Nanobody substitutions against a DUF4402 domain-containing protein

The nanobody covered a patch of β-strands and neighbouring loops on its target, a DUF4402 domain-containing protein from Alteromonadaceae. All structures were computed, and each change in binding reflects how a structure prediction model rated that variant's interface, not a measurement.

Target sequence: MTDNAFSFGKIAVTNNSSVSSIQMSRSGRASATNNIYIIELGTPGVYSLTDMPPYTVINFSANVPAYSSSTIPGTQQFILRAVDMPSSVNTGQAGIAQFTIGGVLETSGLGGTYISPASYNIDLAIDISY

Starting nanobody: QVQLVESGGGSVQPGESLRLSCQASGRLSSLNFMAWYRQAPGKQRELVARINNNGVAEYGDSAWGRFTISRDNTRNTVYLQMTSLNVEDTAVYYCNGFPQRVTPSFGFDDYWGRGTQVTVSS

Predicted structure:
């Protein structure tokens, strides 16, 4: 269950001759380097597990795609450099738990253009086991 | 704890070709992205090409159409095939790699080689 979707926000990329990055902490703090400027603050991902066994450790693993996607041809894509998430959570007495996700996104640094306005998406698959 | 060592640099004439190699001391597949950078005298280091574990390659404008990056995870080696070289390609070429991290922290480091010199002169 998604309580708040992960988003790096609305950003401007002014130059792609070198790698630029934006970091979103699990607490919602954002910072950008080089040629990324934050136009609109994003949000960390907030997710709930419900209907789980009580007092159970839930382990996470994630399949992280290399690149963002966009329907706009000719644009550069972003790299999801890192995902910041817990390795596990405990459901406690109620059989529920919440976890948050942050991360680091990078520009390609290979020149070219980030076409705007446009949406860039990364499909992050998270598997659980217990 | 991956060490990267470049080789294959040297002097060539304009129009000639050269193949650079980057040997990894550990398992190359643990590095999701491998790249070649170069730095010419008096210039900033620039990204030339990058390749992921699935073989998807990207190139900077200076390399487009002339250079090919490839990786062979069984030999723990990354290559840069350079063709149609010109004097502006003269630089020290560096191998770079990093894992894509899924961690409870943002700590991560790139791995860098020491570089190999490429000189293009008539």

Residues are numbered sequentially along each chain, not by an antibody scheme. At the start, the binder's CDR3 ran along the target strand from I79 to M85, while CDR1, CDR2 and the framework met the target around Y67 and L110. Each design was compared with the baseline, the best design up to that point, beginning with this nanobody.

The first design carried F108T in CDR3, and computed binding went down sharply. The phenylalanine had rested against target R81, A82 and V104, whereas the variant could not be placed reliably on the target. Threonine offers much less nonpolar surface, and the starting loop may have depended on the ring to hold it down.

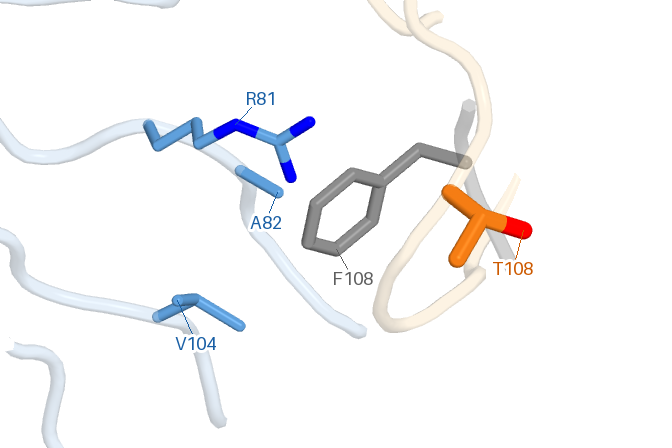
F108T beside target R81, A82 and V104, with the old side chain in gray, the new one in orange and target residues in blue. Here and below, any dashes link polar atoms that lie close in one sampled model; the discussion ignores those that don't recur across predictions.

F98G and R101T, both in CDR3, had a strongly negative predicted effect. Binder F98 had leaned on target R81, and binder R101 had formed backbone hydrogen bonds with target R81 and V83. No dependable binding mode emerged. Threonine can make the same backbone bonds, so the missing ring or a change in loop shape may have been responsible.

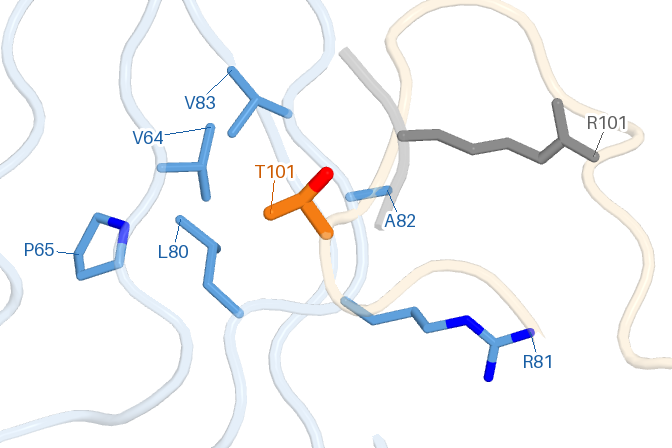
R101T laid onto the earlier design's pose, near target V64, P65 and L80 to V83.

With Y59H in CDR2, computed binding again fell steeply. The tyrosine had only grazed target L110, and the variant's position on the target was uncertain. So marginal a contact does not explain the loss.

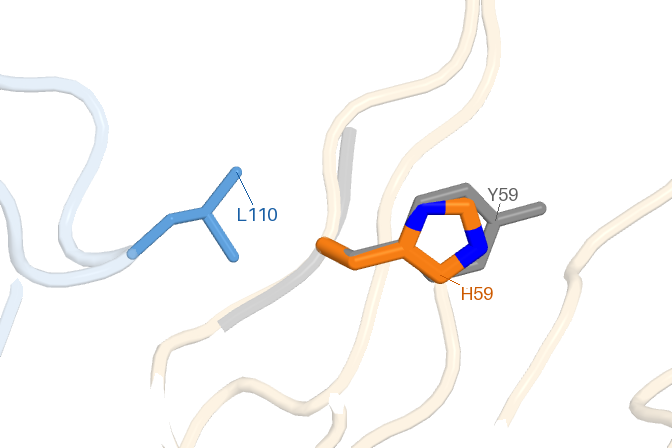
Y59H next to target L110.

Combining F106K and F108E in CDR3 had a large negative predicted effect. Binder F106 had lain across target Q23, S25, D84, G103 and V104, with binder F108 nearby on target R81, A82 and V104. The new charges might have complemented D84 and R81, but no convincing complex formed. Charged groups are costly to bury and were probably poor replacements for the rings on this partly nonpolar surface.

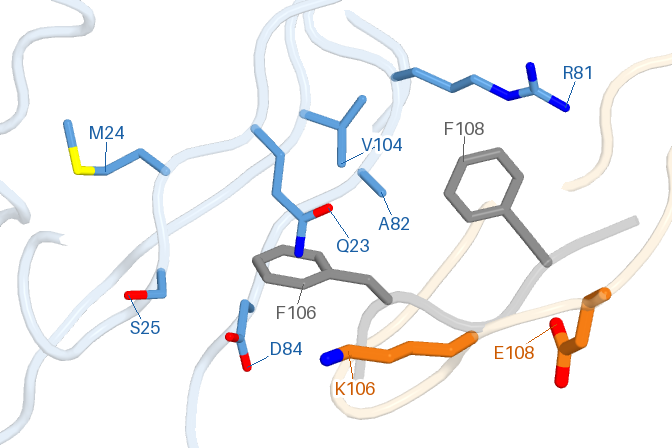
F106K and F108E among target Q23 to S25, R81, A82, D84 and V104.

The CDR3 pair V102I and T103S also sent computed binding far down. Binder V102 had fitted against target A62 and M85, while the backbone of binder T103 had bonded to target V83 and M85. Adding a carbon to one side chain and removing one from the next left the docking unresolved. This stretch may be sensitive to shape, although neither substitution was tested alone.

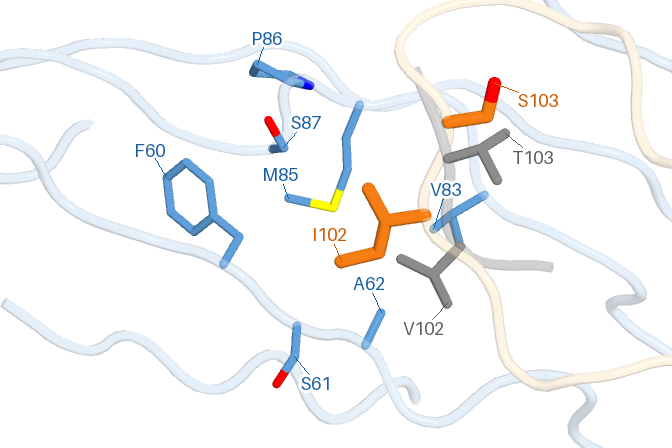
V102I and T103S near target A62, V83, M85 and neighbouring residues.

For Q100L with R101N, again in CDR3, the predicted effect was heavily negative. Binder Q100 had touched target V64 and hydrogen-bonded to the backbone of target P65 and L80, right beside the backbone pairing made by binder R101. The variant found no well-defined placement. Leucine cannot replace the hydrogen bonds of a glutamine side chain, a plausible cause, though the asparagine may have contributed.

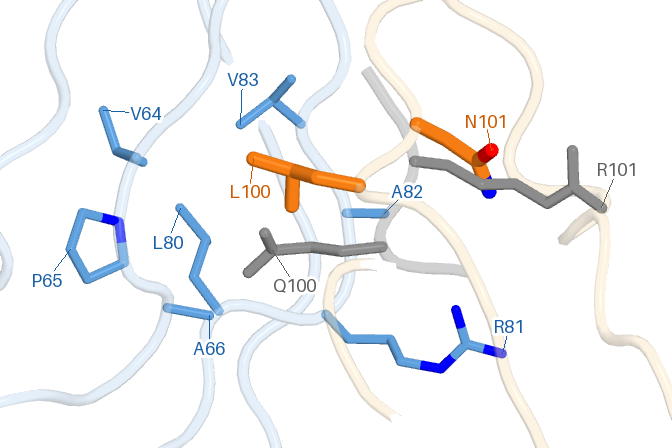
Q100L and R101N beside target V64 to A66 and L80 to V83.

P99M in CDR3 brought a large drop in computed binding. The proline had made only glancing contact with target R81, and the methionine variant had no trustworthy pose. Proline restricts the backbone and may have helped shape the starting loop, but the contacts gave no clear explanation.

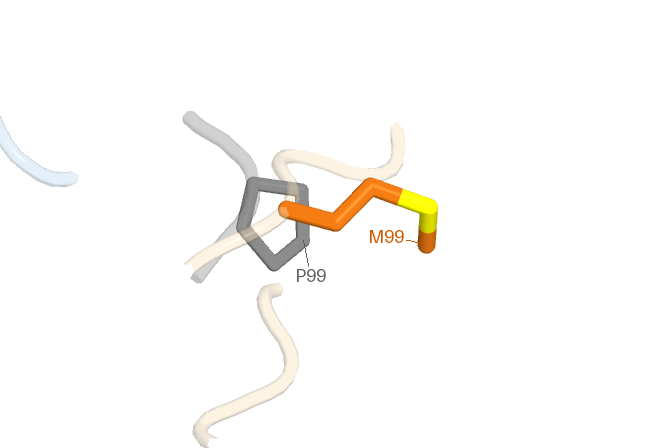
P99M laid onto the earlier design's pose, with no target residue close enough to draw.

When R101K was paired with F106L, computed binding went down a long way. Lysine kept the charge of binder R101, whose backbone had paired with target R81 and V83, and leucine kept a nonpolar group where binder F106 had spanned target Q23 to V104 across the sheet. Even so, the model could not settle on a complex. These mild substitutions were not tolerated together in the starting loop, and the baseline was still the original nanobody.

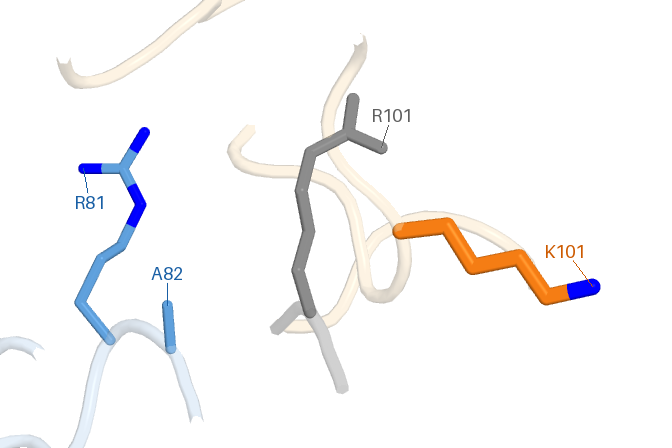
R101K laid onto the earlier design's pose, beside target R81 and A82.

T103G with F106L had a positive predicted effect. The binder's new glycine kept the backbone hydrogen bonds to target V83 and M85. The leucine retained only target D84 from the broad footprint of the phenylalanine, and binder N52 lost touch with target Y67, so added contact did not explain the gain. Glycine may have let the loop follow the target strand with less strain, although its contribution was not isolated. Both substitutions entered the baseline.

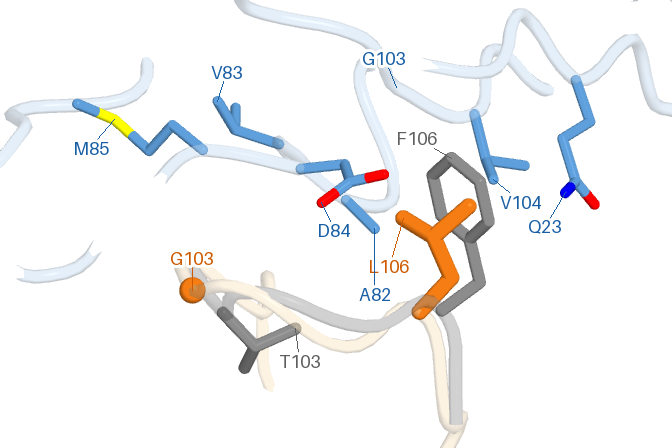
T103G and F106L near target Q23, A82 to M85, G103 and V104.

N52T in CDR2 and F98S in CDR3 together lowered computed binding. Binder position 52 shifted from target A66 to Y67, and the serine hardly reached target R81, against which the ring had rested. Binder F33 lost target Y67, and binder V102 traded target A62 for V64. Binder P99 gained a backbone hydrogen bond to target R81, and binder L106 reached target G103. Lost aromatic cover over R81 may have outweighed these gains, and the baseline was unchanged.

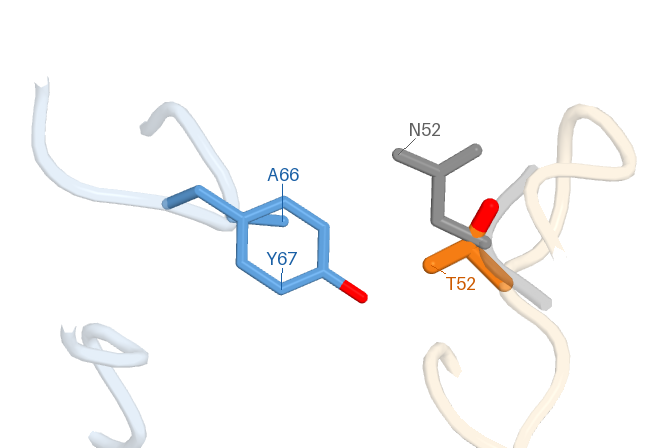
N52T beside target A66 and Y67.

The predicted effect of G103D with D110E, both in CDR3, was strongly negative. Binder G103 had paired with the backbone of target V83 and M85, and binder D110 had formed a salt bridge with target R81. The variant lacked a credible docked arrangement. Aspartate may have crowded the paired backbones or been repelled by target D84, while the longer glutamate may have misaligned the salt bridge.

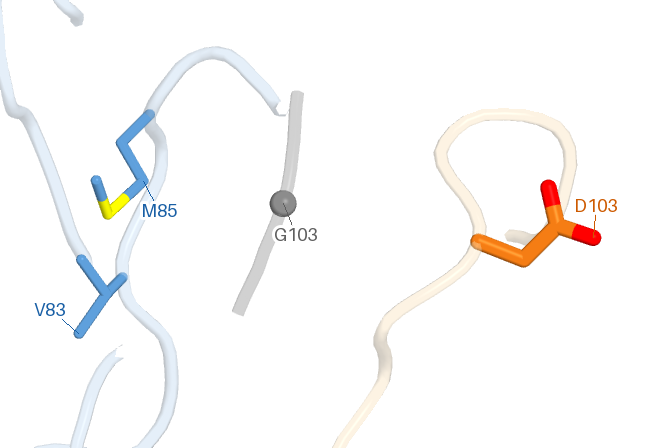
G103D laid onto the earlier design's pose, beside target V83 and M85.

Computed binding went up with R101Y. The tyrosine preserved the backbone bonds to target R81 and V83 and added packing against target A82, while binder P99 gained a backbone hydrogen bond to target R81. Covering the small alanine probably helped the two strands sit together. This design became the baseline.

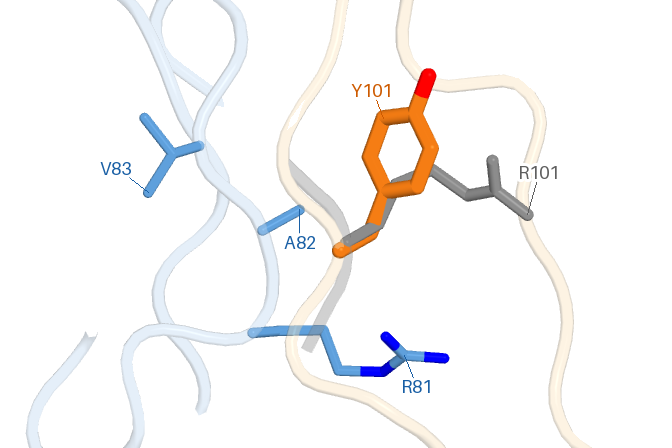
R101Y alongside target R81, A82 and V83.

Y101K with S105G, also in CDR3, raised computed binding further. Lysine kept the backbone pairing and the contact with target A82, so that contact did not require a ring. Binder S105 had merely brushed target D84, but the glycine made a backbone hydrogen bond to it. Binder L106 also spread onto target S25 and G103, and the backbone of binder D109 bonded to target R81. Extra backbone freedom may have let the loop settle closer, though credit belongs to the pair, and both were carried forward. The baseline now held K101 and L106, which had fared badly together before the glycines were present.

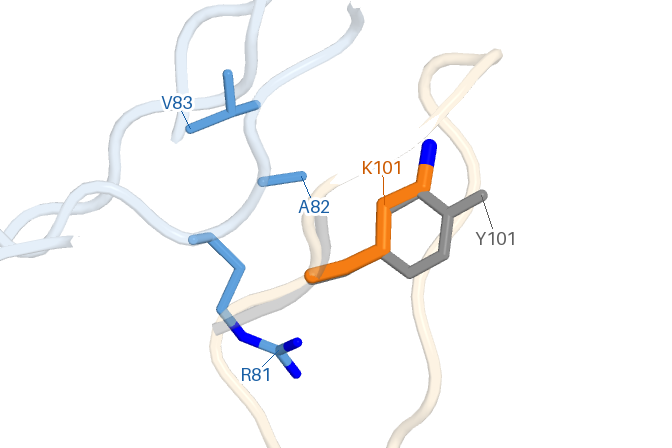
Y101K alongside target R81, A82 and V83.

N32D in CDR1 left computed binding essentially unchanged. Neither asparagine nor aspartate made lasting contact with the target, so the added charge presumably had little to act on. It was not kept.

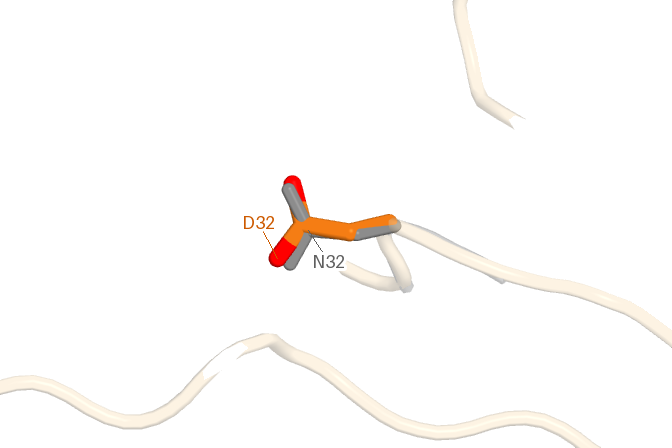
N32D, with no target residue close enough to draw.

After G103S and G105S, computed binding went down sharply. Binder S103 kept the backbone bond to target V83 but lost the one to M85, and binder S105 no longer held target D84. Binder K101 also came off target A82, and binder D109 lost its bond to target R81. Even small side chains appeared to disturb the loop's fit, supporting a role for at least one glycine. The baseline kept both.

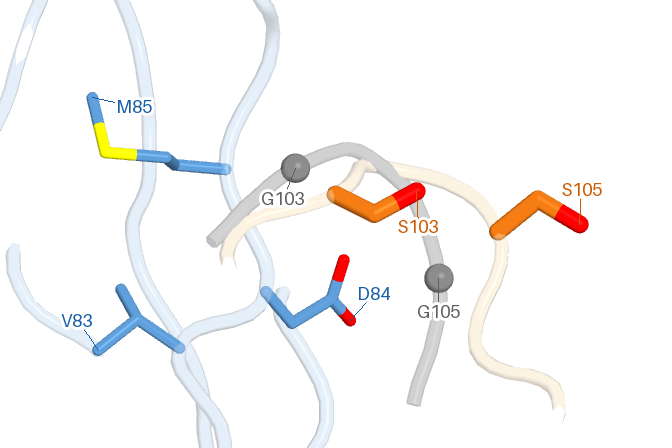
G103S and G105S beside target V83, D84 and M85.

P99K with F108T had a roughly neutral predicted effect and was not adopted. Like the proline, the lysine only skimmed target R81. The threonine stayed against R81 but gave up target A82 and V104, while binder L106 gained target M24. F108T alone had been very damaging in the starting nanobody, so either the better-anchored loop depended less on the ring or the lysine compensated.

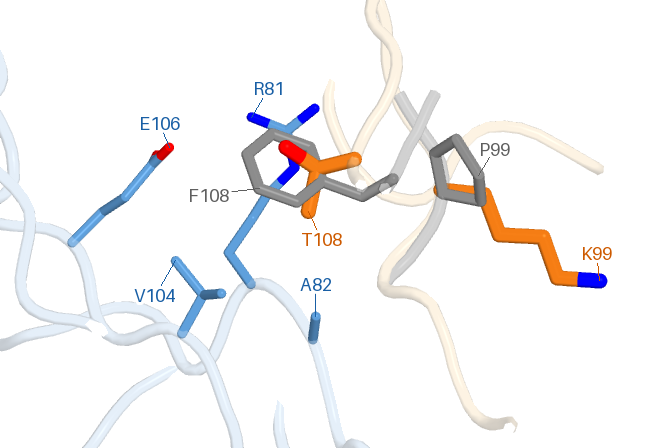
P99K and F108T near target R81, A82, V104 and E106.

The best design overall carried R101K, T103G, S105G and F106L. It had a confidently modelled interface, and its computed binding was far above that of the start.

Final nanobody: QVQLVESGGGSVQPGESLRLSCQASGRLSSLNFMAWYRQAPGKQRELVARINNNGVAEYGDSAWGRFTISRDNTRNTVYLQMTSLNVEDTAVYYCNGFPQKVGPGLGFDDYWGRGTQVTVSS

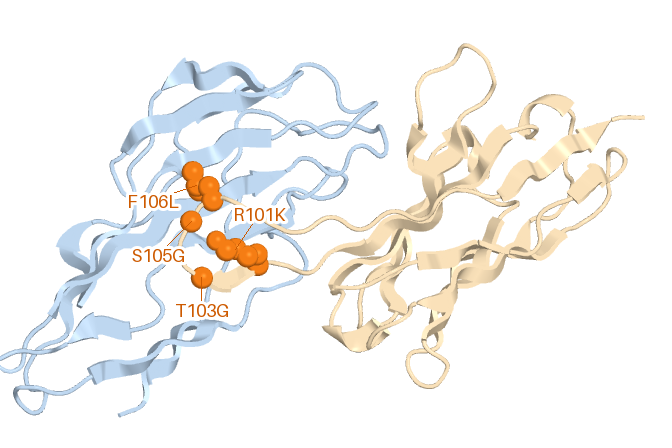
The final complex, with the target in pale blue, the binder in pale orange and side chains that differ from the start as orange spheres.

For this target, the predictions favored a CDR3 whose backbone pairs closely with the strand from R81 to M85. That meant glycine at binder positions 103 and 105, and a side chain at 101 that lies over target A82, as lysine and tyrosine did. Binder Q100 supplied an amide for the target backbone at P65 and L80, and V102 a compact nonpolar group against target A62, V83 and M85. Target R81 was met by the ring of binder F98 and the carboxylate of D110. Nonpolar binder L106 and F108 covered the surface around target V104, though the ring at 108 could be given up in the improved loop alongside P99K. Outside CDR3, binder F33, L47, R50, N52 and E58 provided packing and hydrogen bonds around target A66, Y67, I79, S108 and L110.

The predictions disfavored restoring side chains at the two glycines, placing charges at both 106 and 108, and replacing Y59 with histidine. Designs that removed F98, Q100 or D110, or enlarged V102, also fared worse, though always with a second substitution. Several substitutions behaved differently as their neighbours changed, so the predictions favored judging CDR3 as a whole loop.